Biochemist: The target is a cyanovirin-N domain-containing protein from Penicillium, and the design is a minibinder.

Target sequence: MPRDKYSSLEHGKMGFHKSSMGIRLKDQHILTAYCKRPSGEAVYSELDLNNFLGTRKGDFAWGNRDFMKQARNIDFKLEGPENEPVLHADLDDGEGHMKQRQVNLGSCIMNEDGNLSFMQCF

Starting binder: QKVYTLEEVKQKLKELFEKWGKEGKVEDQDELVDMLRKMVENLSPEAKAEIFALAMEEYEELERKLREKQ

Where do they meet?

Structural biologist: Binder helices 2 and 3 cover the target's Met21, Gly22 and Tyr34, a patch flanked by its positively charged Arg24 and Lys36. Every structure and binding effect we discuss is computed rather than measured.

Biochemist: Let's call the best design so far the parent. With L32H, how would the binder fare against it?

Structural biologist: Likely worse. Leu32, on binder helix 2, only grazes the target's Met21, yet with histidine the binder cannot be placed reliably. A polar ring may suit this nonpolar spot poorly.

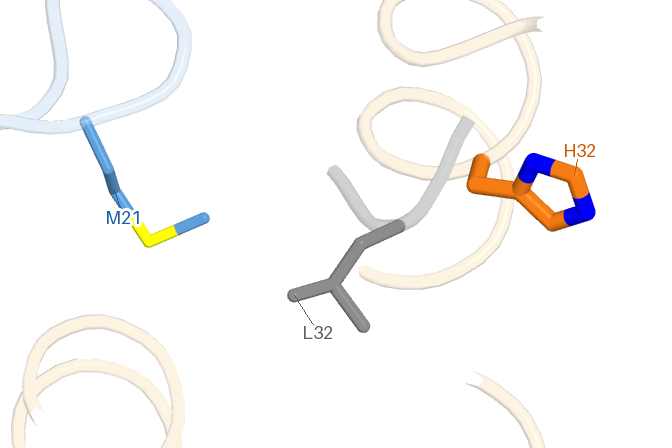
L32H near target Met21, with the old side chain gray, the new one orange and the target blue. Dashes in these pictures mark polar contacts in a single prediction; a bond that most other predictions lack is treated as absent in the text.

Biochemist: In what direction, if any, would Q29V, R37F and F52Y together move binding?

Structural biologist: It is predicted to stay put, so the parent stands. On binder helix 2, Val29 gives up glutamine's packing with target Met21 and its hydrogen bond to the Gly22 backbone. Binder Arg37 touches and hydrogen-bonds to target Tyr34, whereas Phe37 lies against target Arg24. On helix 3, Tyr52 reaches beyond target Tyr34 to Met21 and Gly22, and the binder shifts. Gains and losses may cancel.

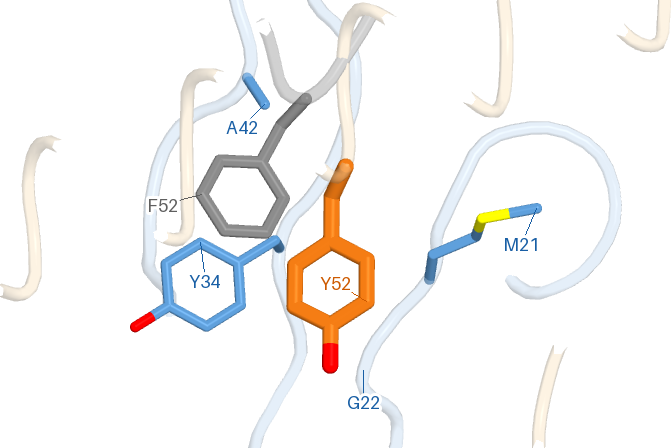
F52Y with target Met21, Gly22, Tyr34 and Ala42.

Biochemist: Does F52Y alone enhance binding?

Structural biologist: Yes, in the prediction, and it becomes the parent. Tyrosine keeps the aromatic contact with target Tyr34 and, a hydroxyl longer, also meets Met21 and Gly22. The binder resettles: its Gln29 hydrogen-bonds to target Asn83 and its Lys48 meets Tyr34, while its Gln29 and Val33 leave Met21. The other two substitutions in the previous step apparently offset this benefit.

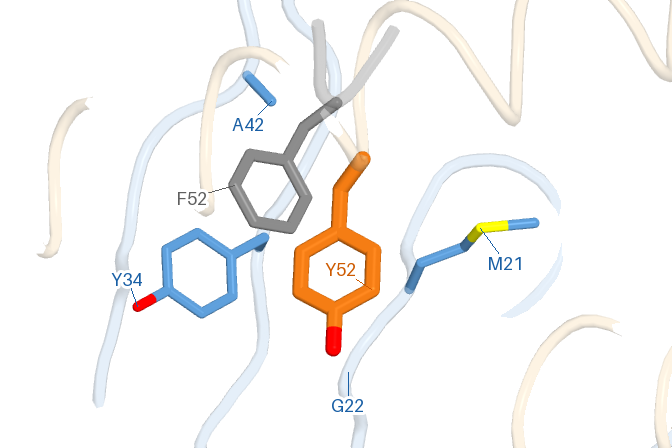
F52Y beside target Met21, Gly22 and Tyr34.

Biochemist: Which binds more tightly, the parent or a variant with D30E and R67K?

Structural biologist: The variant is expected to, and both substitutions carry forward. On binder helix 2, Asp30 skims target Asn83, while the longer Glu30 rests against target Leu78. Position 67, on helix 3, has no lasting contact either way. Elsewhere, binder Gln29 regains target Met21, though some helix 3 packing is lost. Glutamate's reach may help, but this step doesn't isolate it.

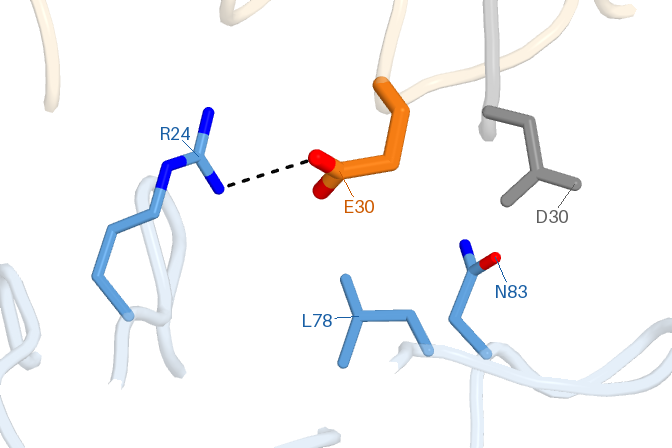
D30E with target Arg24, Leu78 and Asn83.

Biochemist: What does E30I do to the strength of the complex?

Structural biologist: It greatly weakens the modelled complex. Binder Glu30 lies against target Leu78, but the isoleucine variant has no dependable placement. This position may need a flexible, polar side chain more than a branched, greasy one.

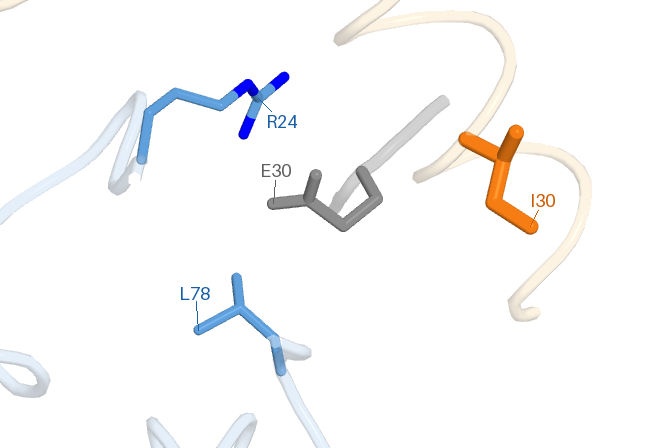
E30I laid onto the parent's pose, near target Arg24 and Leu78.

Biochemist: True or false: combining L32H, Y52R and E63D changes binding.

Structural biologist: True, predicted binding becomes far weaker. In the parent, Leu32 touches target Met21, Tyr52 spans Met21 and Tyr34, and Glu63 on helix 3 has no regular partner. The variant's arrangement is uncertain. Losing the aromatic ring could be costly, but L32H already hurt alone, and the blame can't be divided.

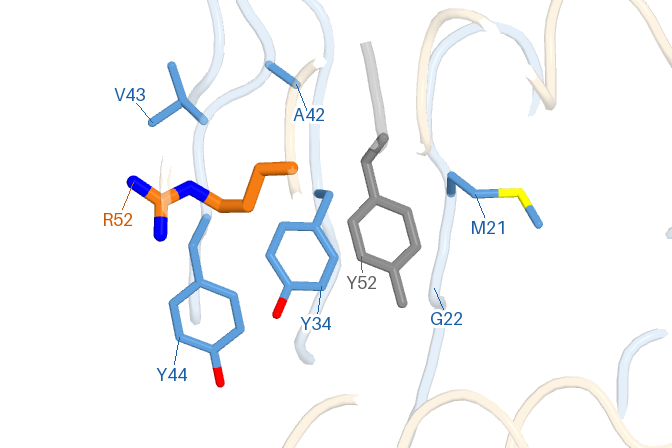
Y52R with target Met21, Gly22, Tyr34 and Ala42.

Biochemist: How would a binder carrying L32I fare against the parent?

Structural biologist: Likely worse. The binder's Leu32 sits against target Met21, and Ile32 fails to hold that contact. Both are hydrophobic, so shape probably matters: isoleucine branches closer to the backbone.

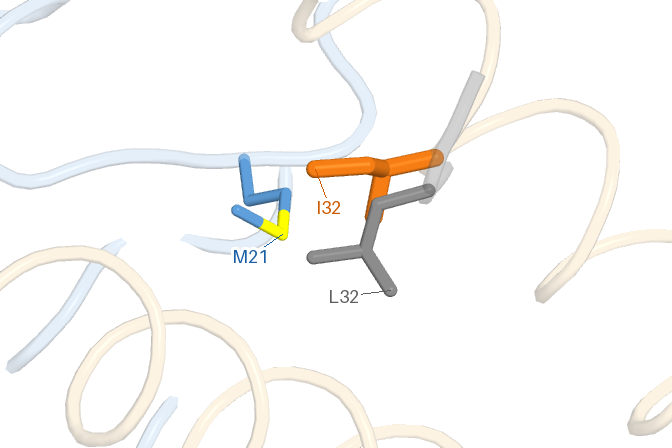
L32I beside target Met21.

Biochemist: Which way, if any, would V33L move binding?

Structural biologist: Sharply downward, by prediction. Val33, on binder helix 2, nestles against target Met21 and Gly22, while leucine leaves no trustworthy bound arrangement. Glycine lets a helix approach closely, so the fit there may be sensitive to shape.

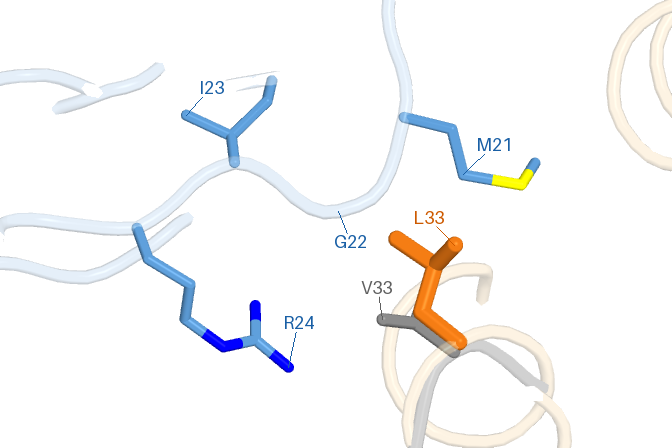
V33L laid onto the parent's pose, near target Met21, Gly22 and Arg24.

Biochemist: Does E63Y enhance binding?

Structural biologist: No, it reduces computed binding. Binder Glu63 has no persistent target contact, and tyrosine merely brushes target Glu82. The contacts don't explain the loss.

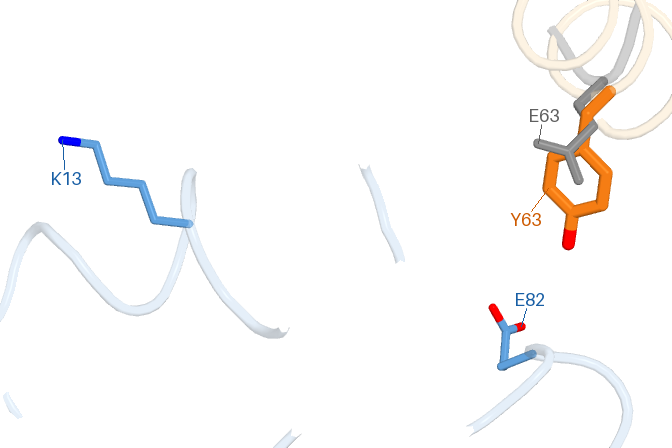
E63Y with target Lys13 and Glu82.

Biochemist: Compare the parent with a variant carrying V33I, Y52H and A55F. Which binds more tightly?

Structural biologist: The parent, by a wide predicted margin. Its Val33, Tyr52 and Ala55 all touch target Met21, from helices 2 and 3, and the variant can't be positioned with confidence. Reshaping the surface around that methionine may spoil the fit, though no single substitution can be blamed.

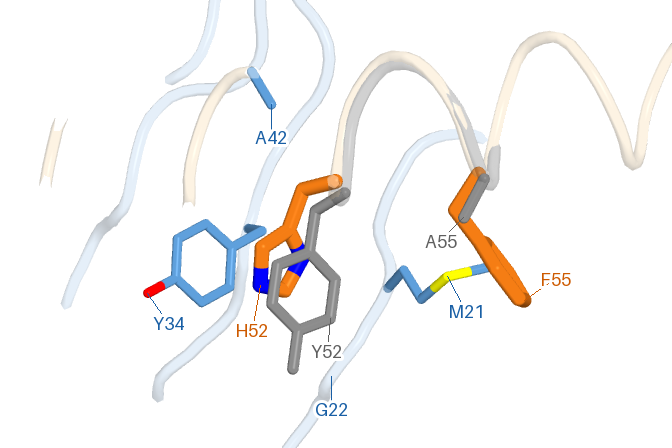
Y52H and A55F laid onto the parent's pose, near target Met21, Gly22 and Tyr34.

Biochemist: What does E57D do to the strength of the complex?

Structural biologist: It is predicted to strengthen it, giving a new parent. Glu57, on binder helix 3, hardly meets target Lys36, whereas Asp57 forms a salt bridge with it. The charge is unchanged, so the shorter side chain probably positions its carboxylate better.

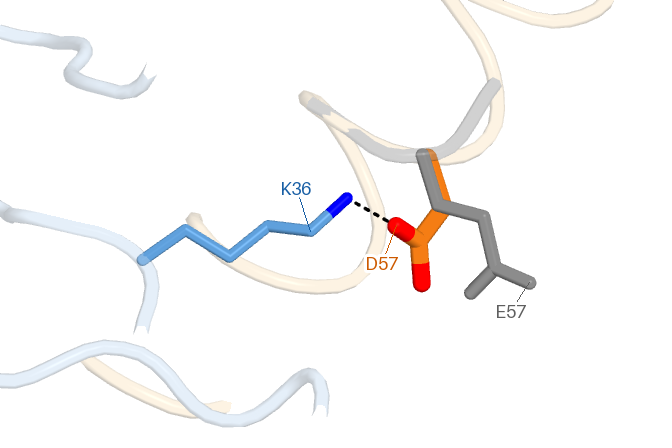
E57D beside target Lys36.

Biochemist: True or false: M56I changes how well the binder holds the target.

Structural biologist: True, the computed hold is far weaker. Met56, on binder helix 3, lies across target Ser20, Met21 and Lys36. Isoleucine keeps those neighbours and adds Ser19, and more packing appears elsewhere, but binder Glu60 loses its salt bridge to Lys36. The stiffer, branched residue may disturb the fit around that lysine. More contact need not mean a better design.

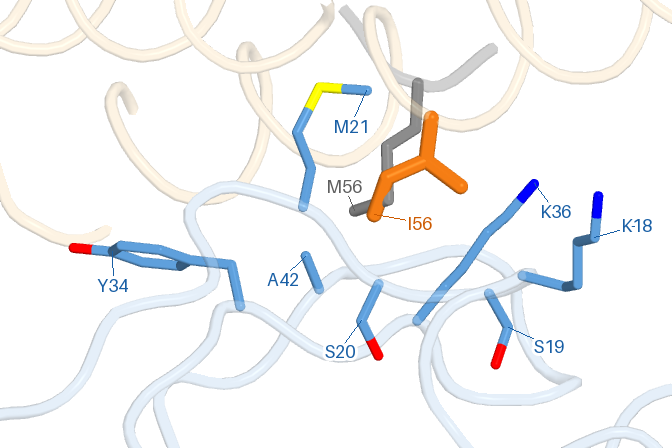
M56I with target Ser19, Ser20, Met21 and Lys36.

Biochemist: Were the binder to carry V33Y, how would it fare?

Structural biologist: Likely worse than the parent. Tyrosine touches target Met21 and Gly22 just as valine does, so the contacts offer no explanation. Nor does size alone, since the smaller leucine costs more.

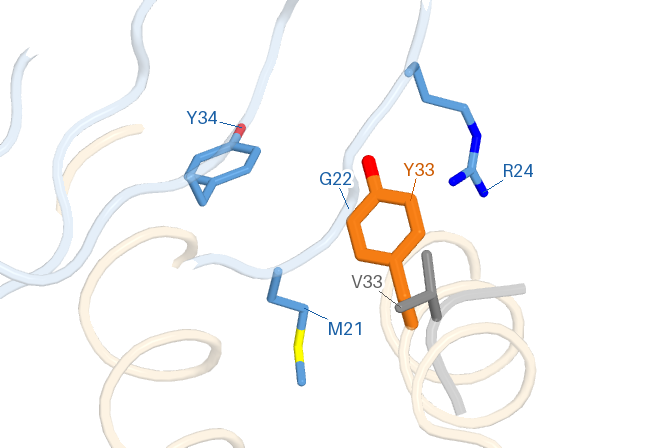
V33Y with target Met21, Gly22, Arg24 and Tyr34.

Biochemist: In what direction, if any, would M56I with E63K move binding?

Structural biologist: Steeply downward, in the prediction. Binder Ile56 gains target Ser19 but loses Lys36, and position 63 goes from unengaged to skimming the target's Pro81 to Asn83 loop. Binder Lys67 gains a salt bridge to target Glu82, but binder Lys48 and Ala49 leave Tyr34, and Tyr52 leaves Met21. Since M56I is so costly alone, it is the likelier cause.

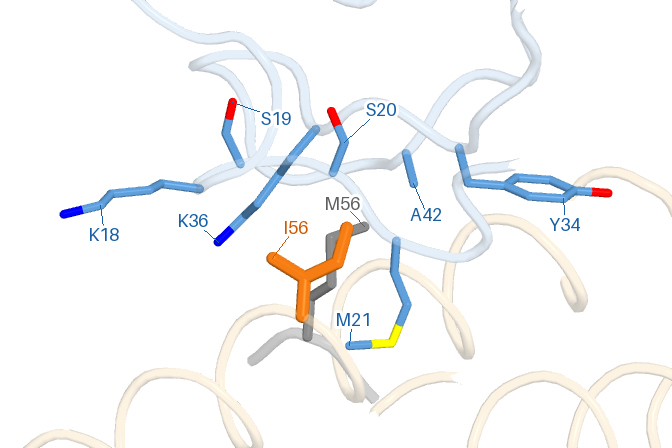
M56I among target Ser19, Met21, Tyr34 and Lys36.

Biochemist: Do E30K, R37M and N42G together enhance binding?

Structural biologist: Yes, they are expected to, and all three enter the parent. Binder Arg37 puts a positive charge near target Arg24, whereas neutral Met37 settles against Arg24 and Gly22. Binder Lys30 gives up glutamate's salt bridge to Arg24 and its contact with Leu78, only brushing target Asn83. Loop position 42 stays unengaged. Binder Asp34 also loses its bridge to Arg24, while helix 3 gains packing on target Ser19, Met21 and Gly22. Relief of charge repulsion is a plausible reason, but no substitution is isolated.

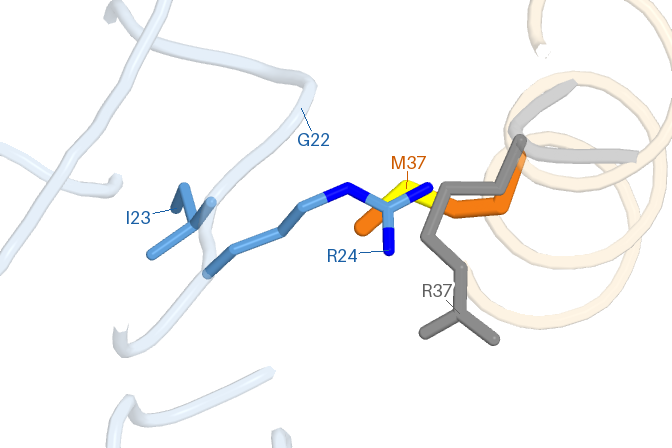
R37M near target Gly22, Ile23 and Arg24, with the old binder laid onto the new pose.

Biochemist: Which binds more tightly, this parent or a variant with K30E, M56I and E63K?

Structural biologist: The parent is predicted to, by far. Binder Glu30 returns to target Leu78 and hydrogen-bonds to its backbone, Ile56 keeps methionine's neighbours, and Lys63 grazes the target loop around Glu82. But the binder shifts, parting its Met37 from target Gly22, its Lys48 from Tyr34 and its Ala49 from Ala42. M56I is again the main suspect.

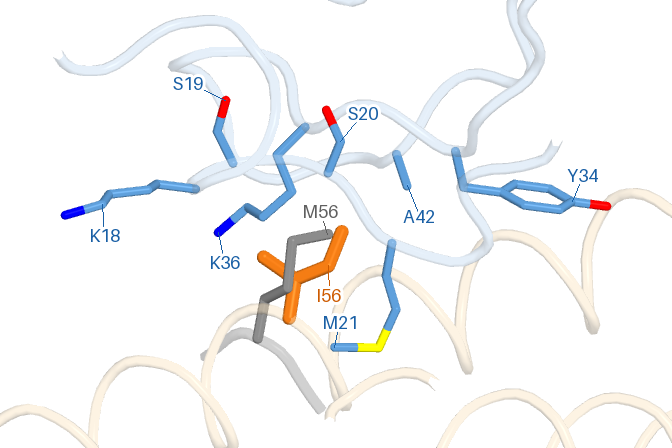
M56I beside target Ser19, Ser20, Met21 and Lys36.

Biochemist: What does Q29S do to the strength of the complex?

Structural biologist: Nothing notable is predicted, so the parent stays. Binder Gln29 lightly touches target Met21 and Asn83, while serine hydrogen-bonds to Asn83. That bond may do little more than replace one with water.

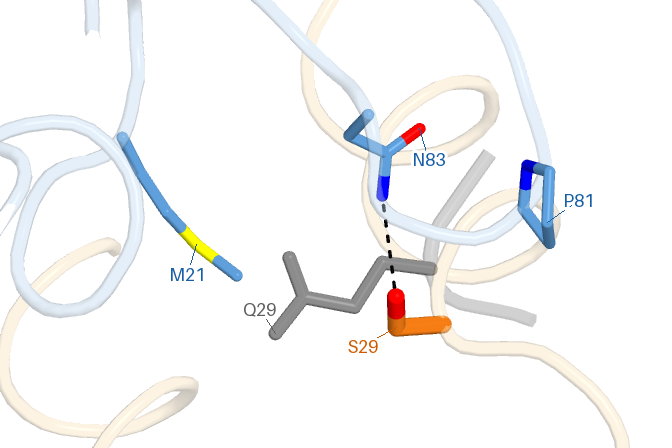
Q29S with target Met21, Pro81 and Asn83.

Biochemist: Which design comes out best overall?

Structural biologist: The one carrying D30K (by way of glutamate), R37M, N42G, F52Y, E57D and R67K. It has a confidently modelled interface and is predicted to bind far better than the start.

Final binder: QKVYTLEEVKQKLKELFEKWGKEGKVEDQKELVDMLMKMVEGLSPEAKAEIYALAMDEYEELERKLKEKQ

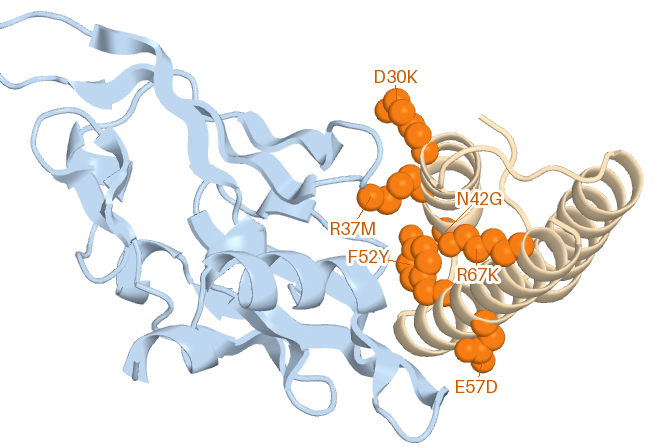
The final complex, with the target pale blue, the binder pale orange and side chains that differ from the start as orange spheres.

Biochemist: So what does this target want from a binder?

Structural biologist: The predictions favor close packing around target Met21, supplied by binder Leu32, Tyr52, a small Ala55 and a flexible Met56. That tyrosine also covers target Gly22 and Tyr34, with binder Lys48 and Ala49 joining it on Tyr34. They favor acids facing target Lys36, namely binder Asp57 and Glu60. Beside target Arg24, the best design has a neutral Met37 and a salt bridge from its Glu41.

On the binder, they argue against isoleucine at 30, 32 and 56, histidine at 32, and tyrosine at 63. Position 30 accepts a long side chain of either charge, while at 33 the predictions prefer a compact valine to leucine or tyrosine.